Editing a helical minibinder against SarZ

The target is the HTH-type transcriptional regulator SarZ, from Bacillota.

Target sequence: MTGLELKVLLWDFWRGLKDNVDIFFRPIIEKYGLTMMQTRIMMEIKRFECLTVGALCNEIGLSSGNASSMCKKLEKAGYIKRDRNPRDERFVELRLTEYGETIIEEIEGAAEKKYGQFLDAGDEEVIRDFVAGIKRFNAIIRKMVLLK

Starting binder sequence: MSLLAALAAAAEVSRAFRLLDGELSPEQRENNREFLFVARFFQPFFERRGRERGDDSGEIIREVIRILEEDLR

Here is the predicted structure of the unmutated complex.
Amino acid sequence: MTGLELKVLLWDFWRGLKDNVDIFFRPIIEKYGLTMMQTRIMMEIKRFECLTVGALCNEIGLSSGNASSMCKKLEKAGYIKRDRNPRDERFVELRLTEYGETIIEEIEGAAEKKYGQFLDAGDEEVIRDFVAGIKRFNAIIRKMVLLK
Amino acid sequence: MSLLAALAAAAEVSRAFRLLDGELSPEQRENNREFLFVARFFQPFFERRGRERGDDSGEIIREVIRILEEDLR
């Protein structure tokens, strides 16, 4: 197997992992009419207490214009508040509204209700062995790269 | 495949691409941001389960988050 063939296989595997992860999260947020990106934005705002649009761009990987546009939509829907400090016009601050916080808490609660018992059903040993296997695979890759 | 296994695999595949290419593409970085978001969202689940059952779930999810954060810097 060539190095190019290996990268193609890893990329296809990685894309499949994204699909598997999405299956767990998407059903939860669909009930609230939120996209994945909208939910990501709201949760970043919650995580940092006081988040500027610039900091959001860095965390989410959006352009300044796209981030501003999406935040305007979330504000219009009543999920967030955009606060411009008249004395500091260099950035706009983002906060969840009380309603926005309630929605995020409900999403977290729905995830707990749906997966709290189910996620416990996983086999710890199988998970540990799977992770160990991939780590050994990466050690082989590291040796191949360093020896060349 | 369980969620924890999928997230752990994603982190290690990210590391494989870093080893092979030295840096991640914009598309690979976006995938990592999405994986990191999901990992952080479910982190309390795995932390609690690790404590309640005495398994490695909390340690695994913390390592996943560390790897993904590192690969995005």
């Amino acid at each position: 197997m060539t190095g190019l063939e290996l990268k193609v296989l890893l990329w296809d595997f990685w894309r499949g992992l994204k699909d598997n992860v999405d299956i767990f999260f998407r059903p939860i947020i669909e009930k609230y009419g939120l996209t994945m990106m909208q939910t990501r934005i709201m949760m970043e705002i919650k995580r940092f207490e006081c988040l500027t649009v610039g900091a959001l761009c860095n965390e989410i990987g959006l352009s300044s214009g796209n981030a501003s546009s999406m935040c305007k939509k979330l504000e219009k829907a009543g999920y967030i508040k955009r606060d411009r400090n008249p004395r500091d016009e260099r950035f706009v601050e983002l906060r969840l509204t009380e309603y926005g916080e309630t929605i995020i808490e409900e999403i977290e609660g729905a995830a707990e209700k749906k997966y709290g018992q189910f996620l416990d059903a996983g086999d710890e040993e199988v998970i540990r062995d799977f992770v160990a296997g991939i780590k050994r695979f990466n050690a082989i890759i590291r040796k191949m790269v360093l020896l060349k | 495949m369980s969620l924890l296994a999928a997230l752990a695999a994603a982190a290690e595949v990210s590391r494989a691409f870093r080893l092979l290419d030295g840096e991640l593409s914009p598309e690979q970085r976006e995938n990592n941001r999405e994986f990191l978001f999901v990992a952080r969202f479910f982190q309390p689940f795995f932390e609690r389960r690790g404590r309640e059952r005495g398994d490695d779930s909390g340690e695994i999810i913390r390592e996943v988050i560390r790897i993904l954060e590192e690969d995005l810097r």

All structures and effects described here come from a prediction model, and real binding may differ.

The first variant carries Leu19Phe, and predicted binding is unaffected. Leu19, on the binder's first helix, rests against the target's Ile141 and Arg142, while the phenylalanine keeps only Arg142. The larger ring thus finds no new partner. The starting design remains the running best.

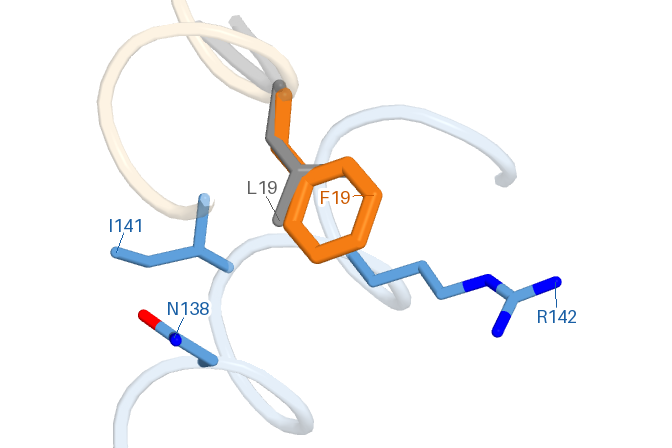
Leu19Phe beside the target's Asn138, Ile141 and Arg142, with the old side chain in gray, the new one in orange and target residues in blue. Each close-up shows one of several predicted models, with close polar atoms joined by dashes; the text goes by what most predictions agree on, which may be fewer bonds.

The model estimates that Phe17Ile does not change binding appreciably. The binder's Phe17 spreads across the target's Lys7, Leu10, Trp11 and Trp14, whereas the shorter isoleucine reaches only Trp14. Contacts also shift along the first helix, where the backbone of binder Ala10 gains a hydrogen bond to target Trp14, and this may offset the loss. Phe17 stays.

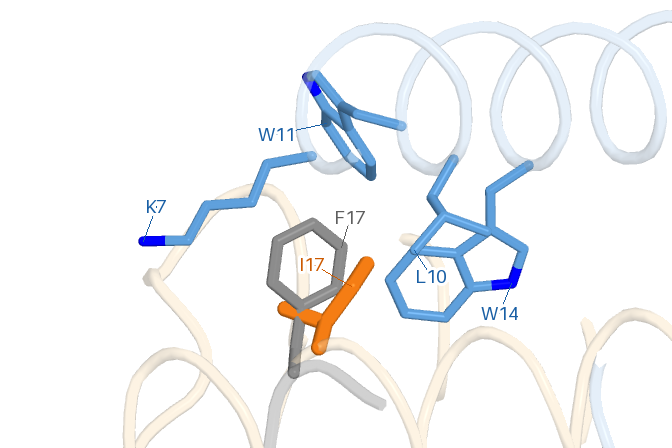
Phe17Ile with the target's Lys7, Leu10, Trp11 and Trp14.

Predicted affinity following Arg33Gln turns out about the same. Arg33, on the binder's second helix, lies against the target's Ile60 and the loop residue Gly61, and glutamine retains Ile60. The arginine has no salt bridge to the target, which may be why its charge is dispensable. The edit is not kept.

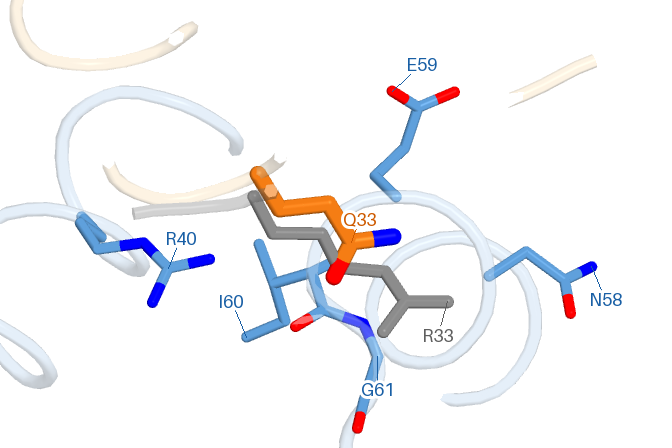
Arg33Gln with the target's Arg40, Asn58, Glu59, Ile60 and Gly61.

The next variant is Glu23Arg/Asn31Ile, and its modelled hold on the target is tighter. Binder position 23 lies in a loop and makes no lasting target contact as either residue. On the second helix, Asn31 only grazes the target's Trp11 and Lys18, but isoleucine settles against Trp11, Trp14 and Lys18. A hydrophobic side chain suits tryptophan rings and the carbon stem of a lysine, and the hydrogen bond from binder Ala10 to target Trp14 appears again. Ile31 is a plausible cause, though the edits arrive together and neither can be credited alone. Both enter the running best.

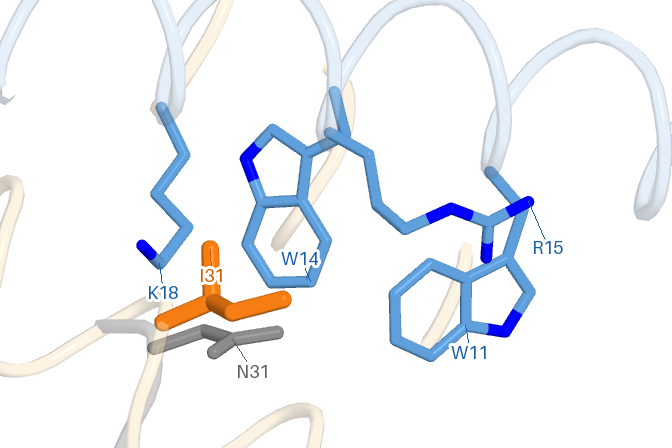
Asn31Ile with the target's Trp11, Trp14, Arg15 and Lys18.

After Met1Lys, computed binding remains comparable. In the running best, the binder's terminal methionine has no stable partner on the target. Lysine lies against target Glu124 and makes a backbone hydrogen bond to target Tyr115, while some packing is lost elsewhere. Chain ends tend to be mobile, so contacts gained there may be worth little. Met1 is retained.

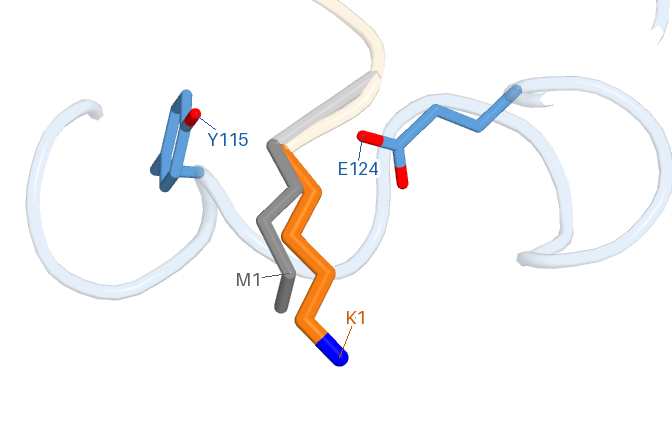
Met1Lys with the target's Tyr115 and Glu124.

With Asp71Asn, binding is predicted to improve. Position 71 is near the end of the binder's third helix, and neither residue makes sustained contact with the target. The edit removes a negative charge, but the only interface changes are losses of packing, so the contacts do not explain the gain. Asn71 joins the running best.

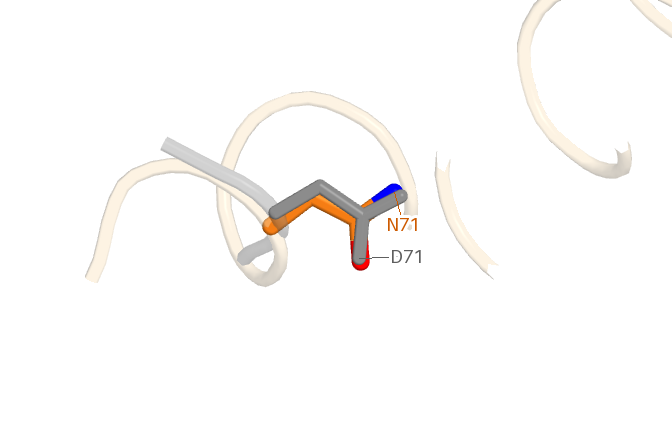
Asp71Asn, with no target residue close enough to be drawn.

The model estimates that Ile31Val leaves binding much as it was. Valine, one carbon shorter, still sits on the target's Trp11 and Trp14 but no longer reaches Lys18. This suggests that covering the tryptophans is enough at this position, with the lysine contact optional. The running best keeps Ile31.

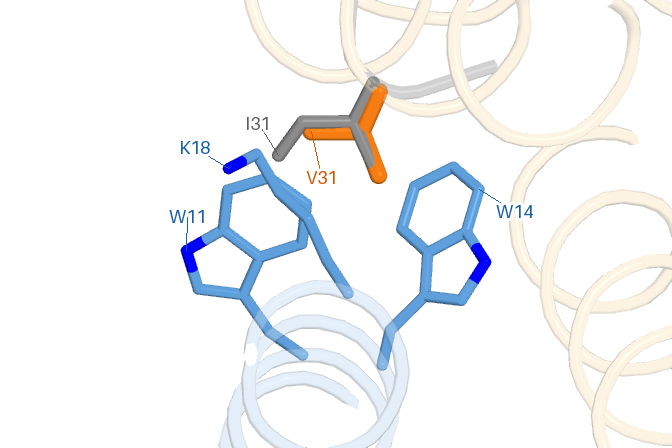
Ile31Val with the target's Trp11, Trp14 and Lys18.

Expected affinity following Ala16Arg is far lower. Ala16, on the binder's first helix, only brushes the target's Leu10 and Asn138. Arginine reaches target Ile141 but brings its positive charge close to target Arg142. Nearby, binder Glu12 loses its packing against target Lys135, and binder Arg15 loses target Asn138. The likely trouble is a long, charged side chain in largely hydrophobic surroundings, with a like charge beside it. Ala16 stays.

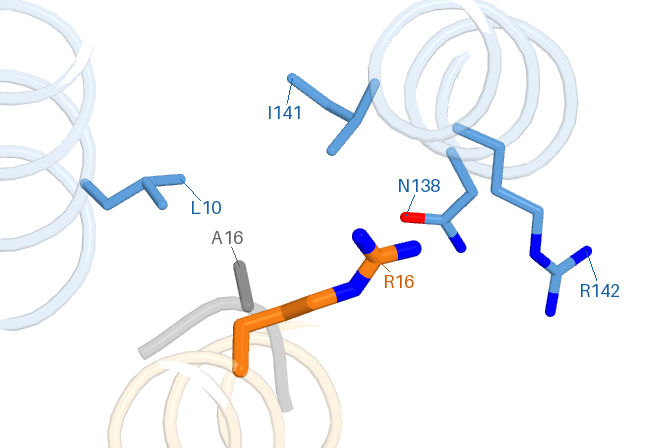
Ala16Arg with the target's Leu10, Asn138, Ile141 and Arg142.

For Ala9Met/Glu30Asp, the predicted hold on the target is looser. Ala9, on the binder's first helix, nestles against the target's Phe13 and Phe130, and methionine keeps these while adding Ile127. On the second helix, shortening Glu30 to aspartate breaks a salt bridge with target Arg40 and leaves only a glancing touch on Gly61. Binder Arg49 gains a salt bridge to target Asp120. Either crowding at position 9 or the broken bridge could be responsible, and this variant cannot separate them. Neither edit is kept.

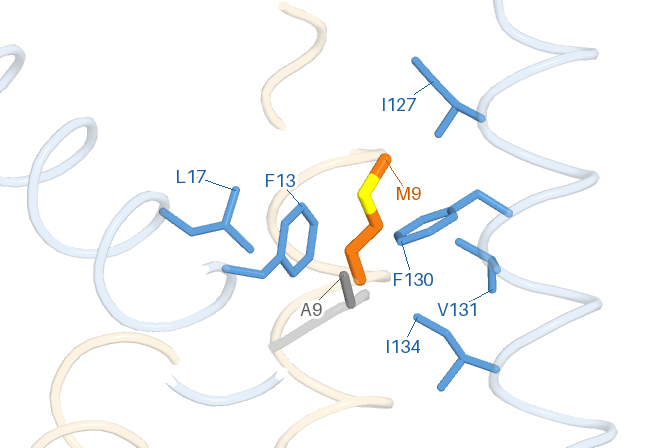
Ala9Met with the target's Phe13, Leu17, Ile127, Phe130, Val131 and Ile134.

Binding after Phe45Thr is computed to be comparable. The binder's Phe45, on the second helix, leans on the target's Glu112 and Tyr115, and the much smaller threonine touches the same residues. An aromatic ring therefore seems unnecessary here, even next to a tyrosine. The running best is unchanged.

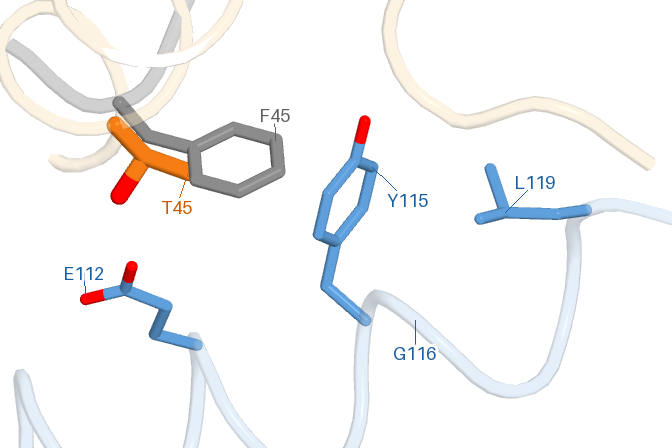
Phe45Thr with the target's Glu112, Tyr115, Gly116 and Leu119.

As for Arg33Tyr, predicted binding is unaffected. Tyrosine covers the target's Ile60 and Gly61, just as the binder's arginine does. With charged, neutral polar and aromatic side chains all faring alike, this site appears to offer a surface to rest on without demanding a particular chemistry. Arg33 remains.

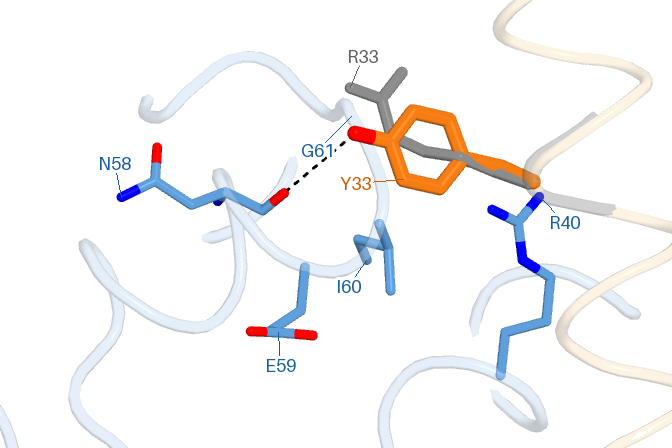
Arg33Tyr with the target's Arg40, Asn58, Glu59, Ile60 and Gly61.

The model estimates that Arg49Tyr makes no real difference to binding. The binder's Arg49, late in the second helix, pairs with target Asp120 in the starting design, but in the running best it merely skims the target's Tyr115 and Leu119. Tyrosine finds no consistent contact. There is probably little to lose here, and the edit is set aside.

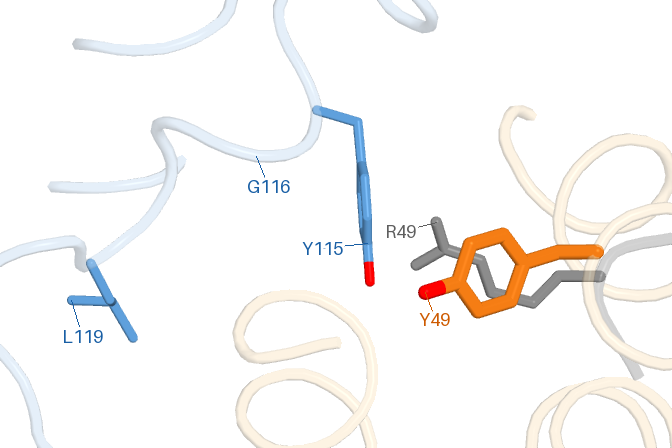
Arg49Tyr with the target's Tyr115, Gly116 and Leu119.

Computed affinity following Leu3Ile is essentially unchanged. Leu3, at the start of the binder's first helix, packs against target Tyr115, and isoleucine keeps that contact while adding target Phe24. The two side chains share their size and hydrophobic character, so the different branching may simply rearrange similar packing. Leu3 stays.

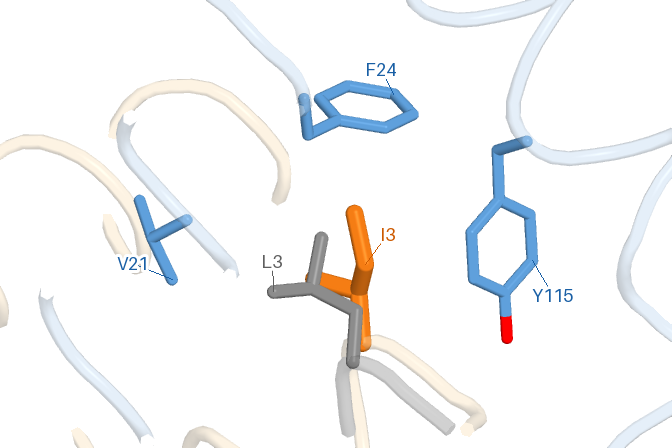
Leu3Ile with the target's Val21, Phe24 and Tyr115.

Next comes Asp56Asn, and the modelled hold is neither tighter nor looser. Asp56, on the binder's third helix, forms a salt bridge with target Arg128 in the starting design, but has no persistent contact in the running best, and neither does asparagine. Given the different result at position 71, removing a negative charge is evidently no general recipe. The edit is dropped.

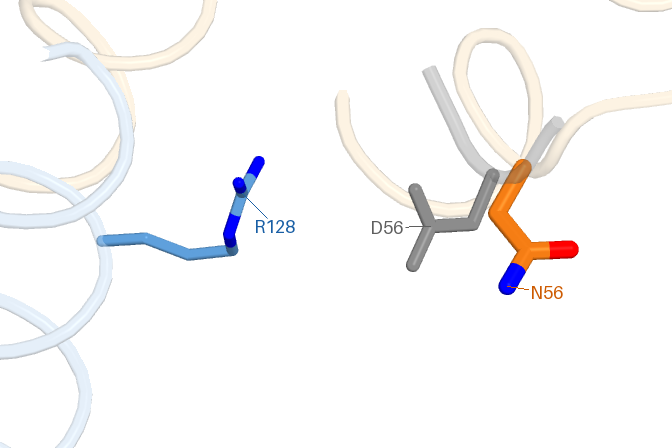
Asp56Asn with the target's Arg128.

Predicted binding after Leu19Gln remains comparable. In this running best, the binder's Leu19 only lightly touches the target's Asn138 and Arg142. Glutamine packs against target Ile141 and hydrogen-bonds to the backbone of target Asn138. A partly exposed hydrogen bond replaces bonds to water and often yields little net gain, which may apply here. As with phenylalanine, the position seems permissive, and Leu19 is retained.

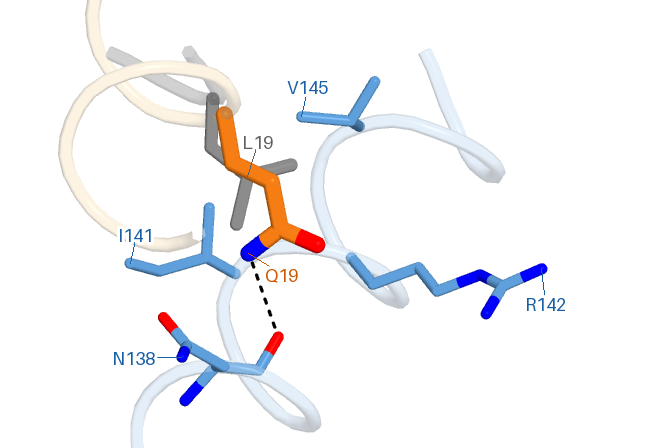
Leu19Gln with the target's Asn138, Ile141, Arg142 and Val145.

With Ser14Gly, binding is expected to improve. The binder's Ser14, on the first helix, presses against the target's Trp14, while glycine hardly touches it. Elsewhere, binder Ala6 gains packing against target Leu17, and binder Phe37 regains target Phe25. Glycine usually destabilizes a helix, but removing the side chain may make room for the bulky tryptophan and let the binder seat more closely. Gly14 is carried into the running best.

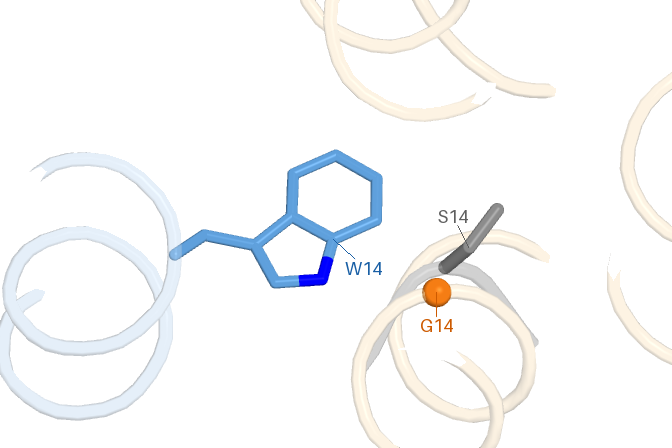
Ser14Gly with the target's Trp14.

The model estimates that Leu3Glu leaves binding about where it is. The binder's Leu3 now touches the target's Tyr115 and Phe118, and glutamate keeps only Tyr115. Since both isoleucine and a charged residue are tolerated, this end of the helix is probably exposed enough that hydrophobic packing matters little. The edit is not kept.

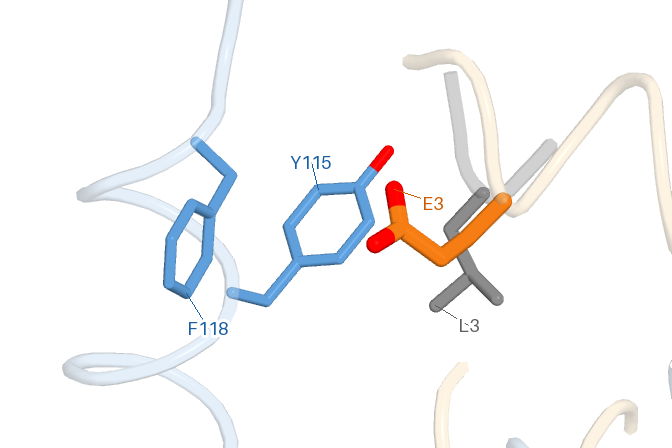
Leu3Glu with the target's Tyr115 and Phe118.

Predicted affinity following Glu30Asp, this time alone, is about the same. The binder's Glu30 again loses its salt bridge to target Arg40, and aspartate finds no dependable replacement. The bridge thus seems dispensable, which points to Ala9Met as the likelier cause of the earlier decline, perhaps because methionine is too bulky against the target's phenylalanines. That is an inference, since the running best has gained Gly14 in between. Glu30 stays.

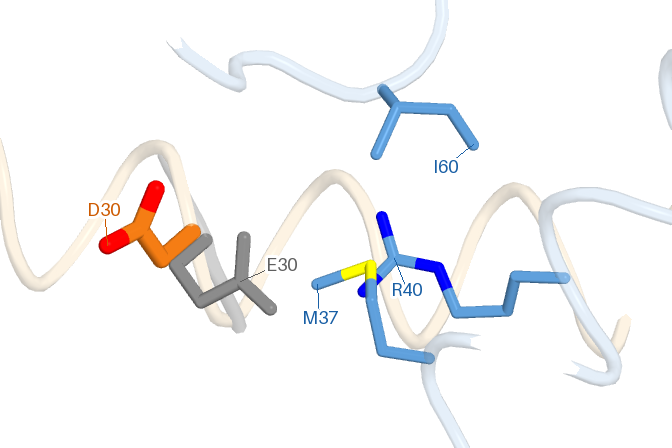
Glu30Asp with the target's Met37, Arg40 and Ile60.

For Ala16Leu, the computed hold is neither tighter nor looser. The binder's Ala16 now packs against target Phe137, and leucine adds target Ile141, while binder Arg15 loses its contact with target Asn138. The site can apparently accept a larger hydrophobic side chain, so arginine's large penalty more likely reflects its charge or length than bulk alone. Ala16 is retained.

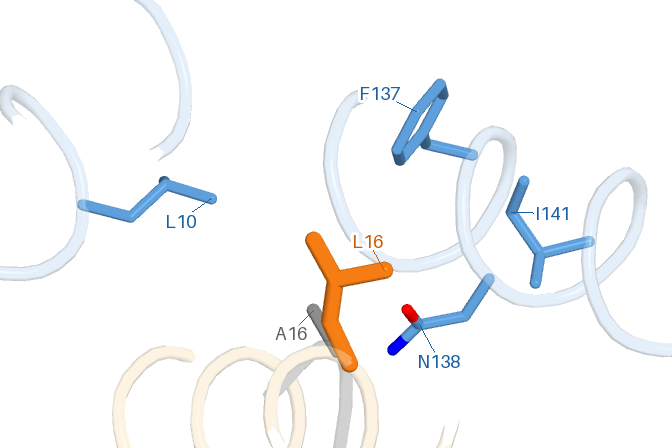
Ala16Leu with the target's Leu10, Phe137, Asn138 and Ile141.

The overall best design carries Ser14Gly/Glu23Arg/Asn31Ile/Asp71Asn. It is predicted to bind far better than the starting design, and its interface is modelled with confidence.

Final binder sequence: MSLLAALAAAAEVGRAFRLLDGRLSPEQREINREFLFVARFFQPFFERRGRERGDDSGEIIREVIRILEENLR

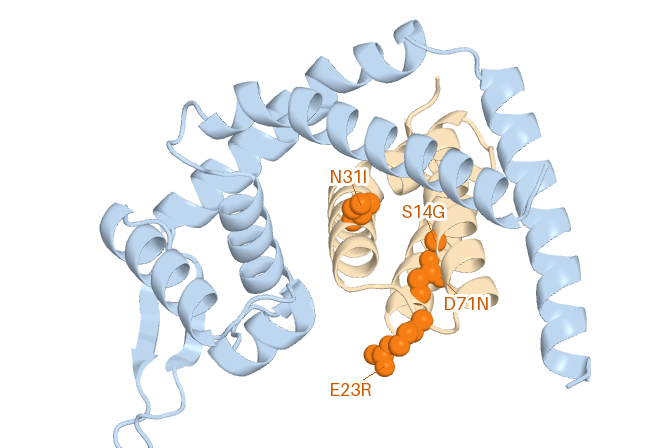
The final complex, with the target in pale blue, the binder in pale orange and the side chains that differ from the start as orange spheres.

The predictions favor a binder that fits its first two helices closely around the target's hydrophobic residues, especially Trp11 and Trp14. There they favor glycine over serine at binder position 14 and a branched hydrophobic residue, isoleucine or valine, at 31, although Ile31 was introduced only together with Arg23. Binder Phe17 also covers these tryptophans, though isoleucine is tolerated. Alanine appears to suit position 9, facing the target's Phe13 and Phe130, and alanine or leucine suits position 16, facing target Phe137. Asn71 is favored for reasons the contacts do not reveal.

Other positions appear to carry the interface but were never edited, so their roles rest on modelled contacts alone. Binder Val13 and Phe35 supply hydrophobic packing around target Trp14, and binder Leu20 does so against target Phe137 and Ile141. Binder Phe37, Phe41 and Phe42 lay aromatic rings on the surface around target Phe25, Met43 and Ala111. Among the polar contacts, binder Glu12 hydrogen-bonds to target Asn138, and binder Asp21, Glu34 and Arg48 form salt bridges with the target's Lys7, Lys18 and Glu112, respectively.

The predictions argue most strongly against arginine at binder position 16, near the target's Arg142, and more tentatively against a bulky residue at 9. The substitutions tried at binder positions 1, 3, 19, 30, 33, 45, 49 and 56 make little predicted difference alone, even when they add a contact. Overall, the predictions favor a snug fit on the target's aromatic surface over extra contacts around its edges.